Student: The target is a DZANK-type domain-containing protein from a Thermoplasmatota archaeon.

Target sequence: MVEEDIKKGYVEELIECPFCSGFVPDEFECILCGEEILETEVPGKTKLVCSRCGSKVKKDSESCPECGAVF

Starting minibinder: SMRARKVRLMLRMLNMLRNILENRLERKEKGEPPGEGYEEAIEFHRMMYFNLLKGIEKQGLADEEEVQRAFDVVKSLYEKVILN

Here is the predicted structure of the unmutated complex.
């Protein structure tokens, strides 16, 4: 039996900072520019990426379409 | 402290990109072909790399030894994966 090297990953959620347009962790402060990100300033501006290859993924993906990582 | 939190969050971003680039280098060395969305992802890595370079300076973290070591690793990987 041949064992596959199944790479486990997860979906990383980043938000787009309304001040610098960088994608950062969902924190109260943008780590790139230092501006405070209010909860009212975040809606609808998220990017979901595969933790292993950084490719865009859909919210309910079971695997990464680019690298095959299993979520 | 506020500065320690900034270092932790910056390292989180640097380590995220490091892990991504390490995995891409491994795939490249194994001869694995790009998958769906490769070109968009490469552009995202490029944007992320330069944003981190600028962010380290903007946030006053350039003199943090741990941040500089993490960035140097990412820079080396970026050159191997994205530029070459």

Tutor: All structures and binding effects here are computed, not measured.

Student: The first round changes the binder's glutamate 26 to glutamine, leucine 52 to phenylalanine and lysine 58 to methionine. Would that tighten or loosen its grip?

Tutor: Glu26 has no steady contact, Leu52 grazes the target's Leu32, and Lys58 rests against its Cys33. The changes are predicted to loosen it greatly. No reliable bound structure emerges to show why, so the starting design remains the parent.

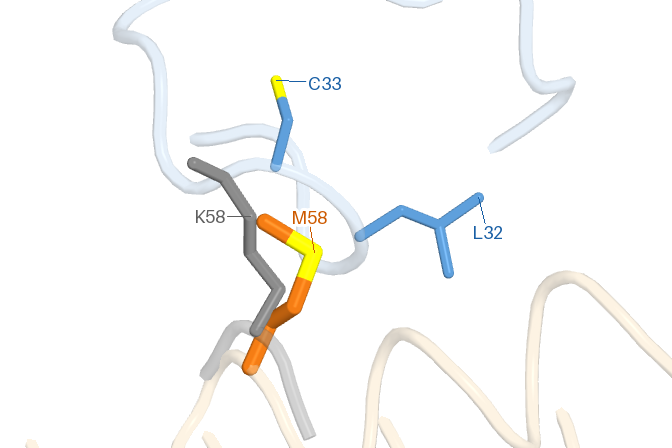
Lysine 58 to methionine near the target's Leu32 and Cys33, with the old side chain gray, the new one orange and target residues blue. Throughout, dashed lines are the polar contacts of just the one model drawn; some don't hold up in repeat predictions, and the text doesn't count them.

Student: Does binding survive arginine 27 to histidine, proline 34 to tyrosine and glutamate 40 to aspartate intact?

Tutor: Arg27 forms a salt bridge with the target's Glu66 and leans on Cys67. Pro34 brushes Glu66, and Glu40 brushes the target's Lys47 and Lys56. No, predicted binding weakens sharply. His27 only skims the target's Lys7, and the other new residues find no lasting partner. Histidine is shorter than arginine and mostly neutral, so the lost bridge may contribute.

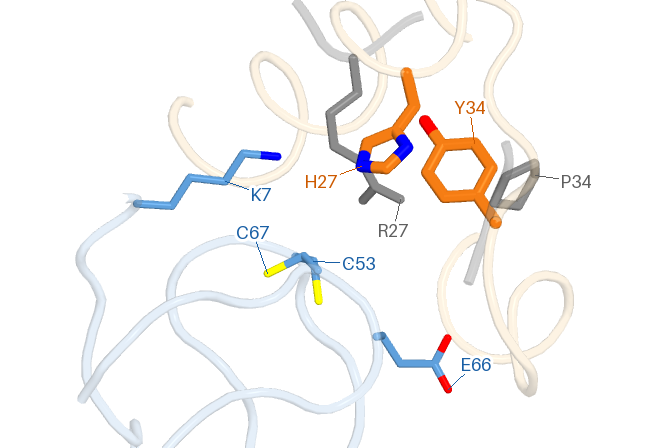
Arginine 27 to histidine and proline 34 to tyrosine, with the target's Lys7, Cys53, Glu66 and Cys67.

Student: So if I introduce methionine 10 to aspartate, asparagine 51 to methionine and glutamine 59 to asparagine, does binding go down?

Tutor: Met10 lies against the target's Ile31, Asn51 against its Leu32, and Gln59 against both, hydrogen-bonding to Ile31's backbone. Yes, the prediction drops steeply, with no trustworthy placement. A charge beside greasy Ile31 could be costly, and asparagine may fall short of that backbone, but neither change is tested alone.

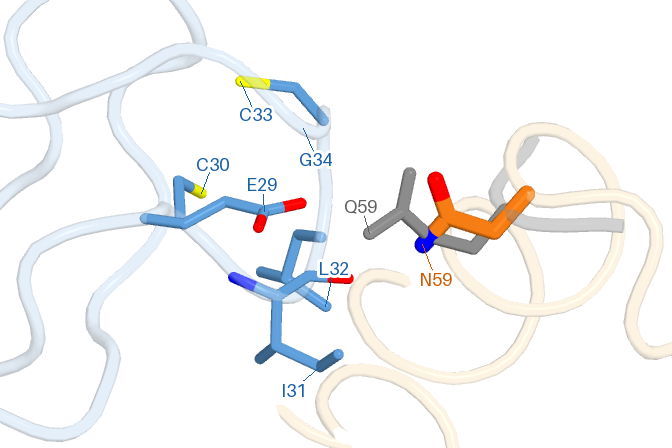
Glutamine 59 to asparagine, overlaid on the parent's pose, near the target's Cys30, Ile31 and Leu32.

Student: Would you expect isoleucine 20 to serine, glutamate 26 to glutamine and glutamate 36 to histidine to loosen the hold?

Tutor: Ile20, on the first helix, covers the target's Cys53 and Gly54. Glu26 is free, and Glu36 grazes the target's Pro65 and Glu66. Yes, the modelled hold loosens a lot. Ser20 keeps only Cys53, Gln26 and His36 have no stable contacts, and the binder's Met16 leaves the target's Glu12 and Leu14. Small, polar serine probably covers this surface poorly.

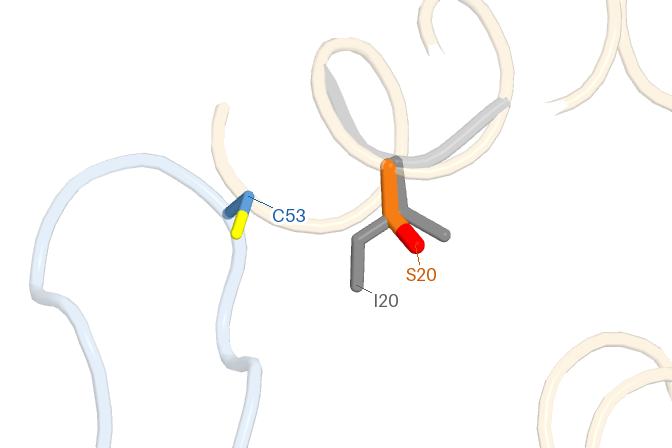
Isoleucine 20 to serine beside the target's Cys53, with the parent overlaid on the new pose.

Student: In which direction does methionine 16 to phenylalanine push binding?

Tutor: Met16 sits against the target's Glu12 and Leu14. Predicted binding stays about where it is. The ring keeps Glu12 and trades Leu14 for the target's Val49 and Ser51. Meanwhile, the binder's Gly35 and Tyr38 let go of Glu66, and Met13 leaves the target's Val24. Gains and losses may cancel, and the parent stays.

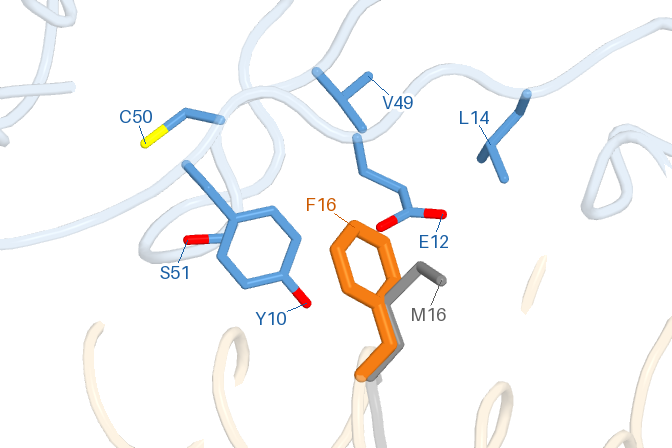
Methionine 16 to phenylalanine among the target's Glu12, Leu14, Val49 and Ser51.

Student: Would asparagine 23 to leucine, glutamate 36 to glutamine and histidine 45 to tryptophan tighten or loosen the grip?

Tutor: Asn23 hydrogen-bonds to the target's Arg52, backbone included. Glu36 skims Pro65 and Glu66, while His45 bonds to Cys53's backbone and touches Gly54. Loosen it, the prediction says. The binder shifts, Leu23 lands on Glu66, and neither Gln36 nor Trp45 engages steadily. Leucine's side chain cannot hydrogen-bond, and tryptophan may be too bulky here.

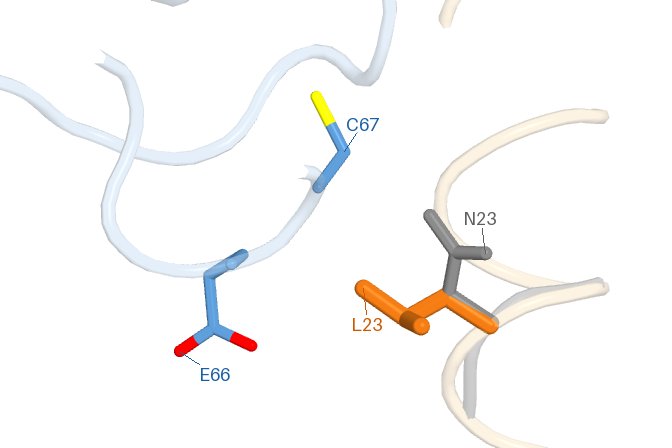
Asparagine 23 to leucine near the target's Glu66 and Cys67, with the parent overlaid on the new pose.

Student: Does binding survive arginine 5 to isoleucine, isoleucine 20 to methionine and glutamine 59 to leucine?

Tutor: Arg5 bridges to the target's Glu27 and Glu29 and rests on Phe28. Ile20 covers Cys53 and Gly54, and Gln59 bonds to Ile31's backbone. No, it is predicted to weaken severely, with no dependable complex. Nonpolar replacements cannot supply those salt bridges or that hydrogen bond, which may be the reason.

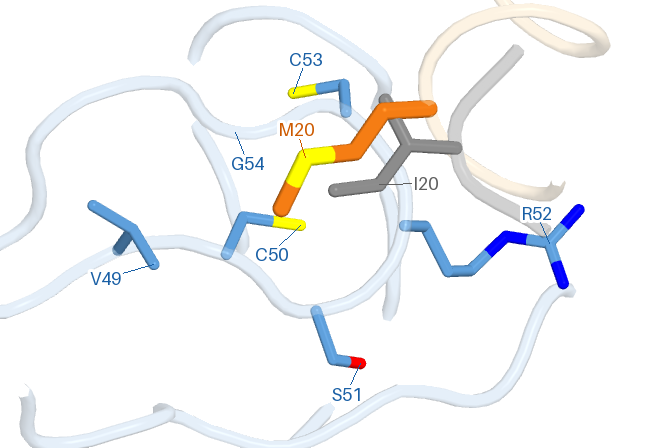
Isoleucine 20 to methionine beside the target's Ser51, Arg52, Cys53 and Gly54.

Student: If I introduce arginine 5 to histidine, arginine 24 to glutamate and methionine 47 to phenylalanine, does binding go down?

Tutor: Arg5 pairs with Glu27 and Glu29. Arg24 bridges to Glu66 and hydrogen-bonds to the target's Ser55 and Cys53's backbone, and Met47 touches the target's Phe23. Yes, computed binding falls a long way. His5 only brushes Glu27, Glu24 disengages, and Phe47 moves to the target's Ser21 and Gly22. Removing positive charges from an acidic target is a plausible cause.

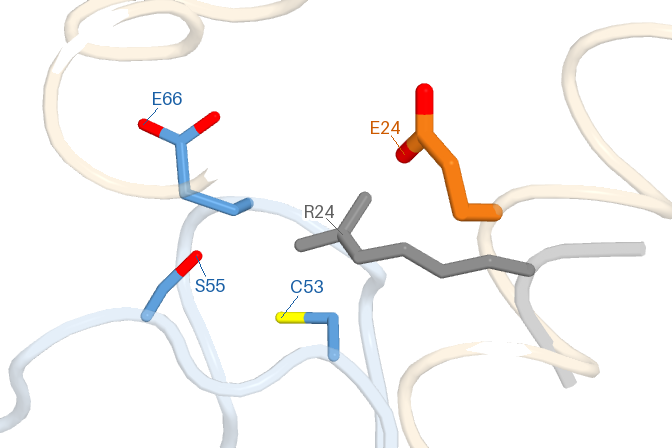
Arginine 24 to glutamate, with the target's Cys53, Ser55 and Glu66.

Student: At those same positions, would you expect arginine 5 to methionine, arginine 24 to isoleucine and methionine 47 to glycine to loosen the hold?

Tutor: Again, the arginines supply salt bridges and Met47 meets Phe23. Yes, the predicted hold loosens, though less drastically. None of the new residues makes a lasting contact, and the binder's Met10 loses Ile31. Both rounds suggest these positions matter, without revealing which matters most.

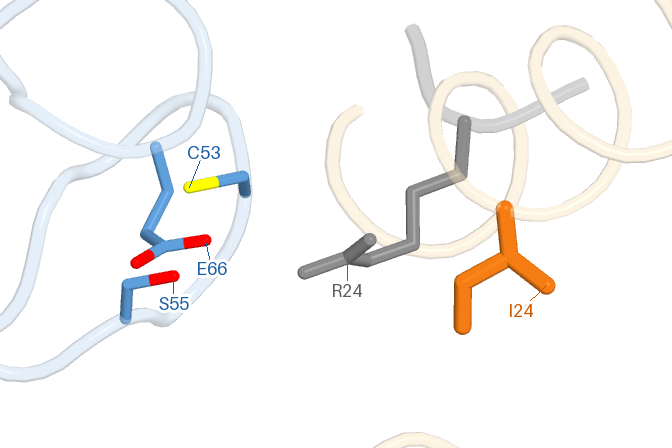
Arginine 24 to isoleucine, with the target's Cys53, Ser55 and Glu66.

Student: Which way does glutamate 32 to glutamine push binding?

Tutor: Glu32 lies in the loop between the binder's helices, with no steady target contact. The prediction goes far downward, and no convincing bound arrangement appears. The contacts don't explain this.

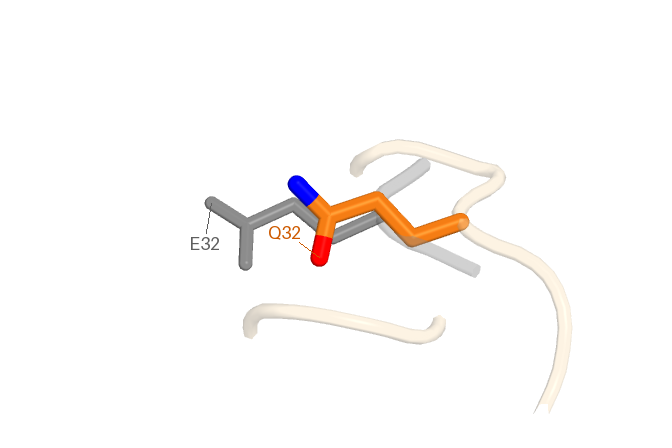
Glutamate 32 to glutamine, with no target residue near enough to draw.

Student: Would phenylalanine 44 to leucine tighten or loosen the grip?

Tutor: Phe44, on the second helix, nestles against the target's Leu14, Phe23 and Lys47. Loosen it drastically, in the model, leaving the placement uncertain. Leucine is hydrophobic too, but probably cannot span this patch as the ring does.

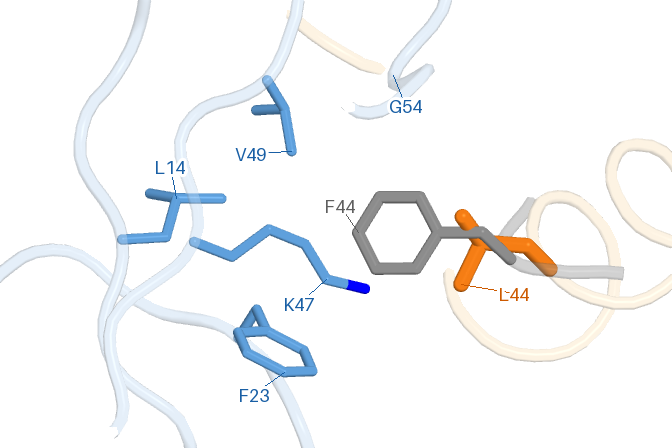
Phenylalanine 44 to leucine among the target's Leu14, Phe23, Lys47 and Val49.

Student: Does binding come through alanine 41 to threonine intact?

Tutor: Ala41 sits against the target's Ser55. No, predicted binding is much weaker, with no credible docking. Branched threonine might crowd the site or strain the helix.

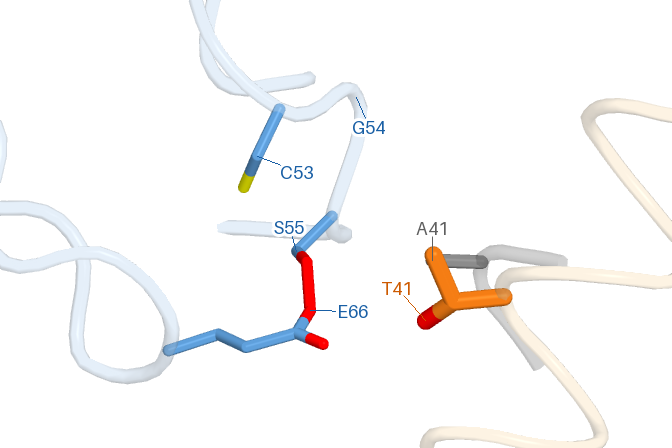
Alanine 41 to threonine near the target's Gly54, Ser55 and Glu66.

Student: So if I introduce glutamate 32 to glutamine, tyrosine 38 to aspartate and histidine 45 to leucine, does binding go down?

Tutor: Glu32 has no stable partner, Tyr38 leans on Glu66, and His45 bonds to Cys53's backbone and touches Gly54. No, predicted binding goes up, and this becomes the parent. Gln32 stays free, Leu45 grazes Cys53, and Asp38 sits near the like-charged Glu66. The binder's Arg24 and Arg27 lose their bridges to Glu66, while Phe44 gains Val49 and Gln59 bonds to the backbone of the target's Cys30.

Perhaps the binder settles better elsewhere once Glu66 is released, but the contacts explain this poorly. No single change earns the credit, and Gln32 alone fares badly.

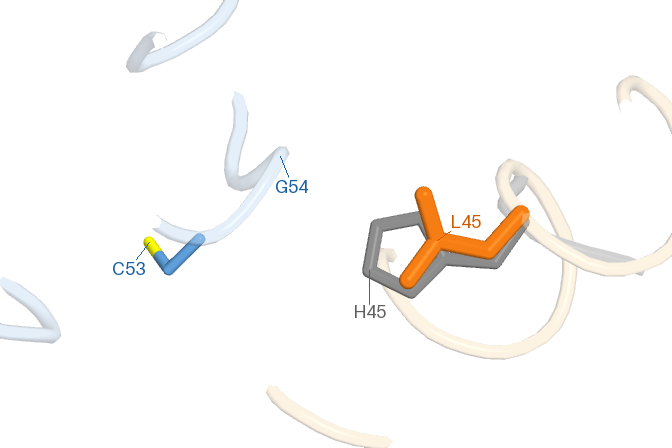
Histidine 45 to leucine beside the target's Cys53 and Gly54.

Student: Would you expect glutamate 40 to arginine, phenylalanine 44 to tyrosine and asparagine 51 to serine to loosen this parent's hold?

Tutor: Glu40 has no steady contact here, Phe44 meets Phe23, Lys47 and Val49, and Asn51 touches Leu32. Yes, the predicted hold is far looser, and no reliable complex forms. Tyrosine's hydroxyl may suit the greasy patch poorly, or arginine may repel nearby target lysines.

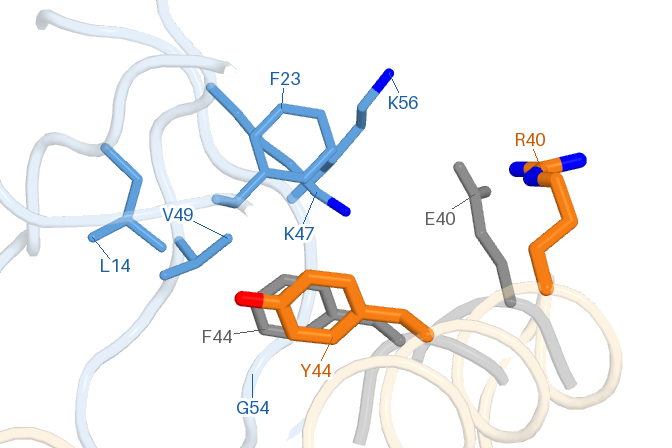
Phenylalanine 44 to tyrosine and glutamate 40 to arginine, with the target's Phe23, Lys47, Val49 and Lys56.

Student: In which direction does methionine 16 to phenylalanine push binding on this parent?

Tutor: Met16 still lies against Glu12 and Leu14. Upward, by prediction, and the change is carried forward. Phe16 again meets Glu12, Val49 and Ser51, and Met13 again leaves Val24. Earlier, the ring also cost contacts with Glu66. This parent seems to rely less on that residue, so the new packing may now be a net gain.

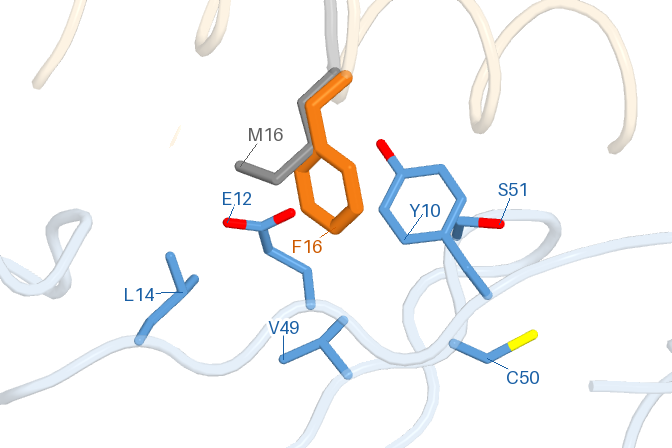
Methionine 16 to phenylalanine, with the target's Glu12, Leu14, Val49 and Ser51.

Student: With that in place, would phenylalanine 44 to leucine tighten or loosen the grip?

Tutor: Phe44 spans Phe23, Lys47 and Val49. It is predicted to loosen it greatly. Leu44 keeps Lys47 and Val49 but loses Phe23, and the binder's Arg24 no longer rests against Cys53. Leucine fares badly in both backgrounds, suggesting that the ring's reach matters.

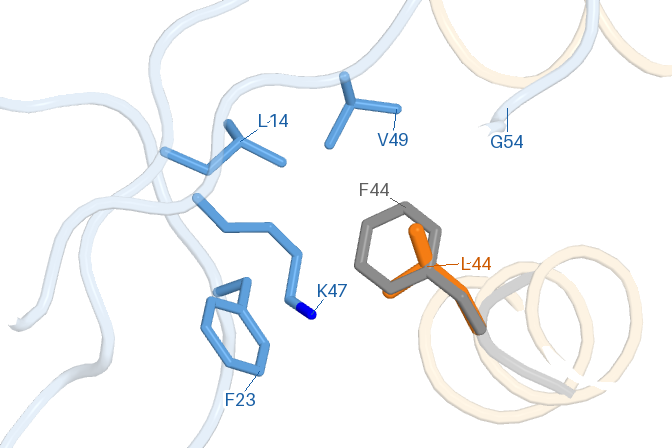
Phenylalanine 44 to leucine, with the target's Phe23, Lys47 and Val49.

Student: Which design comes out best?

Tutor: The one carrying methionine 16 to phenylalanine, glutamate 32 to glutamine, tyrosine 38 to aspartate and histidine 45 to leucine. It is predicted to bind far better than the start, with a confidently modelled interface.

Final sequence: SMRARKVRLMLRMLNFLRNILENRLERKEKGQPPGEGDEEAIEFLRMMYFNLLKGIEKQGLADEEEVQRAFDVVKSLYEKVILN

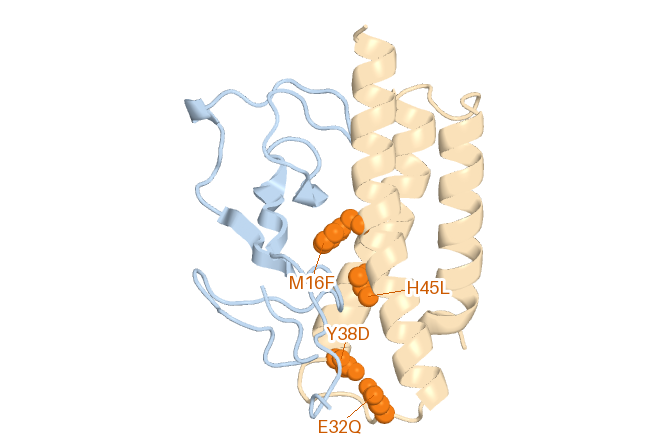
The final complex, with the target pale blue, the binder pale orange and side chains differing from the start as orange spheres.

Student: What does this target want from a binder?

Tutor: The predictions favor phenylalanine at binder position 44, against the target's Phe23, Lys47 and Val49, and, in the improved background, at 16, against Glu12, Val49 and Ser51. These have the most direct support, along with keeping small alanine at 41.

The rest comes from modelled contacts and combined changes. The binder's Arg5, Lys6 and Arg12 offer positive charge to the target's Glu12, Glu27 and Glu29. Hydrophobic Leu9 and Met10 cover the target's Ile31, and Ile20 covers its Ser51 to Gly54 loop. The binder's Asn19, Asn23, Arg24 and Gln59 donate hydrogen bonds to exposed target backbone, while salt bridges to Glu66 appear dispensable.

The predictions argue against shrinking Phe44, stripping away those positive charges and backbone bonds, or assuming that a change behaves alike in every parent.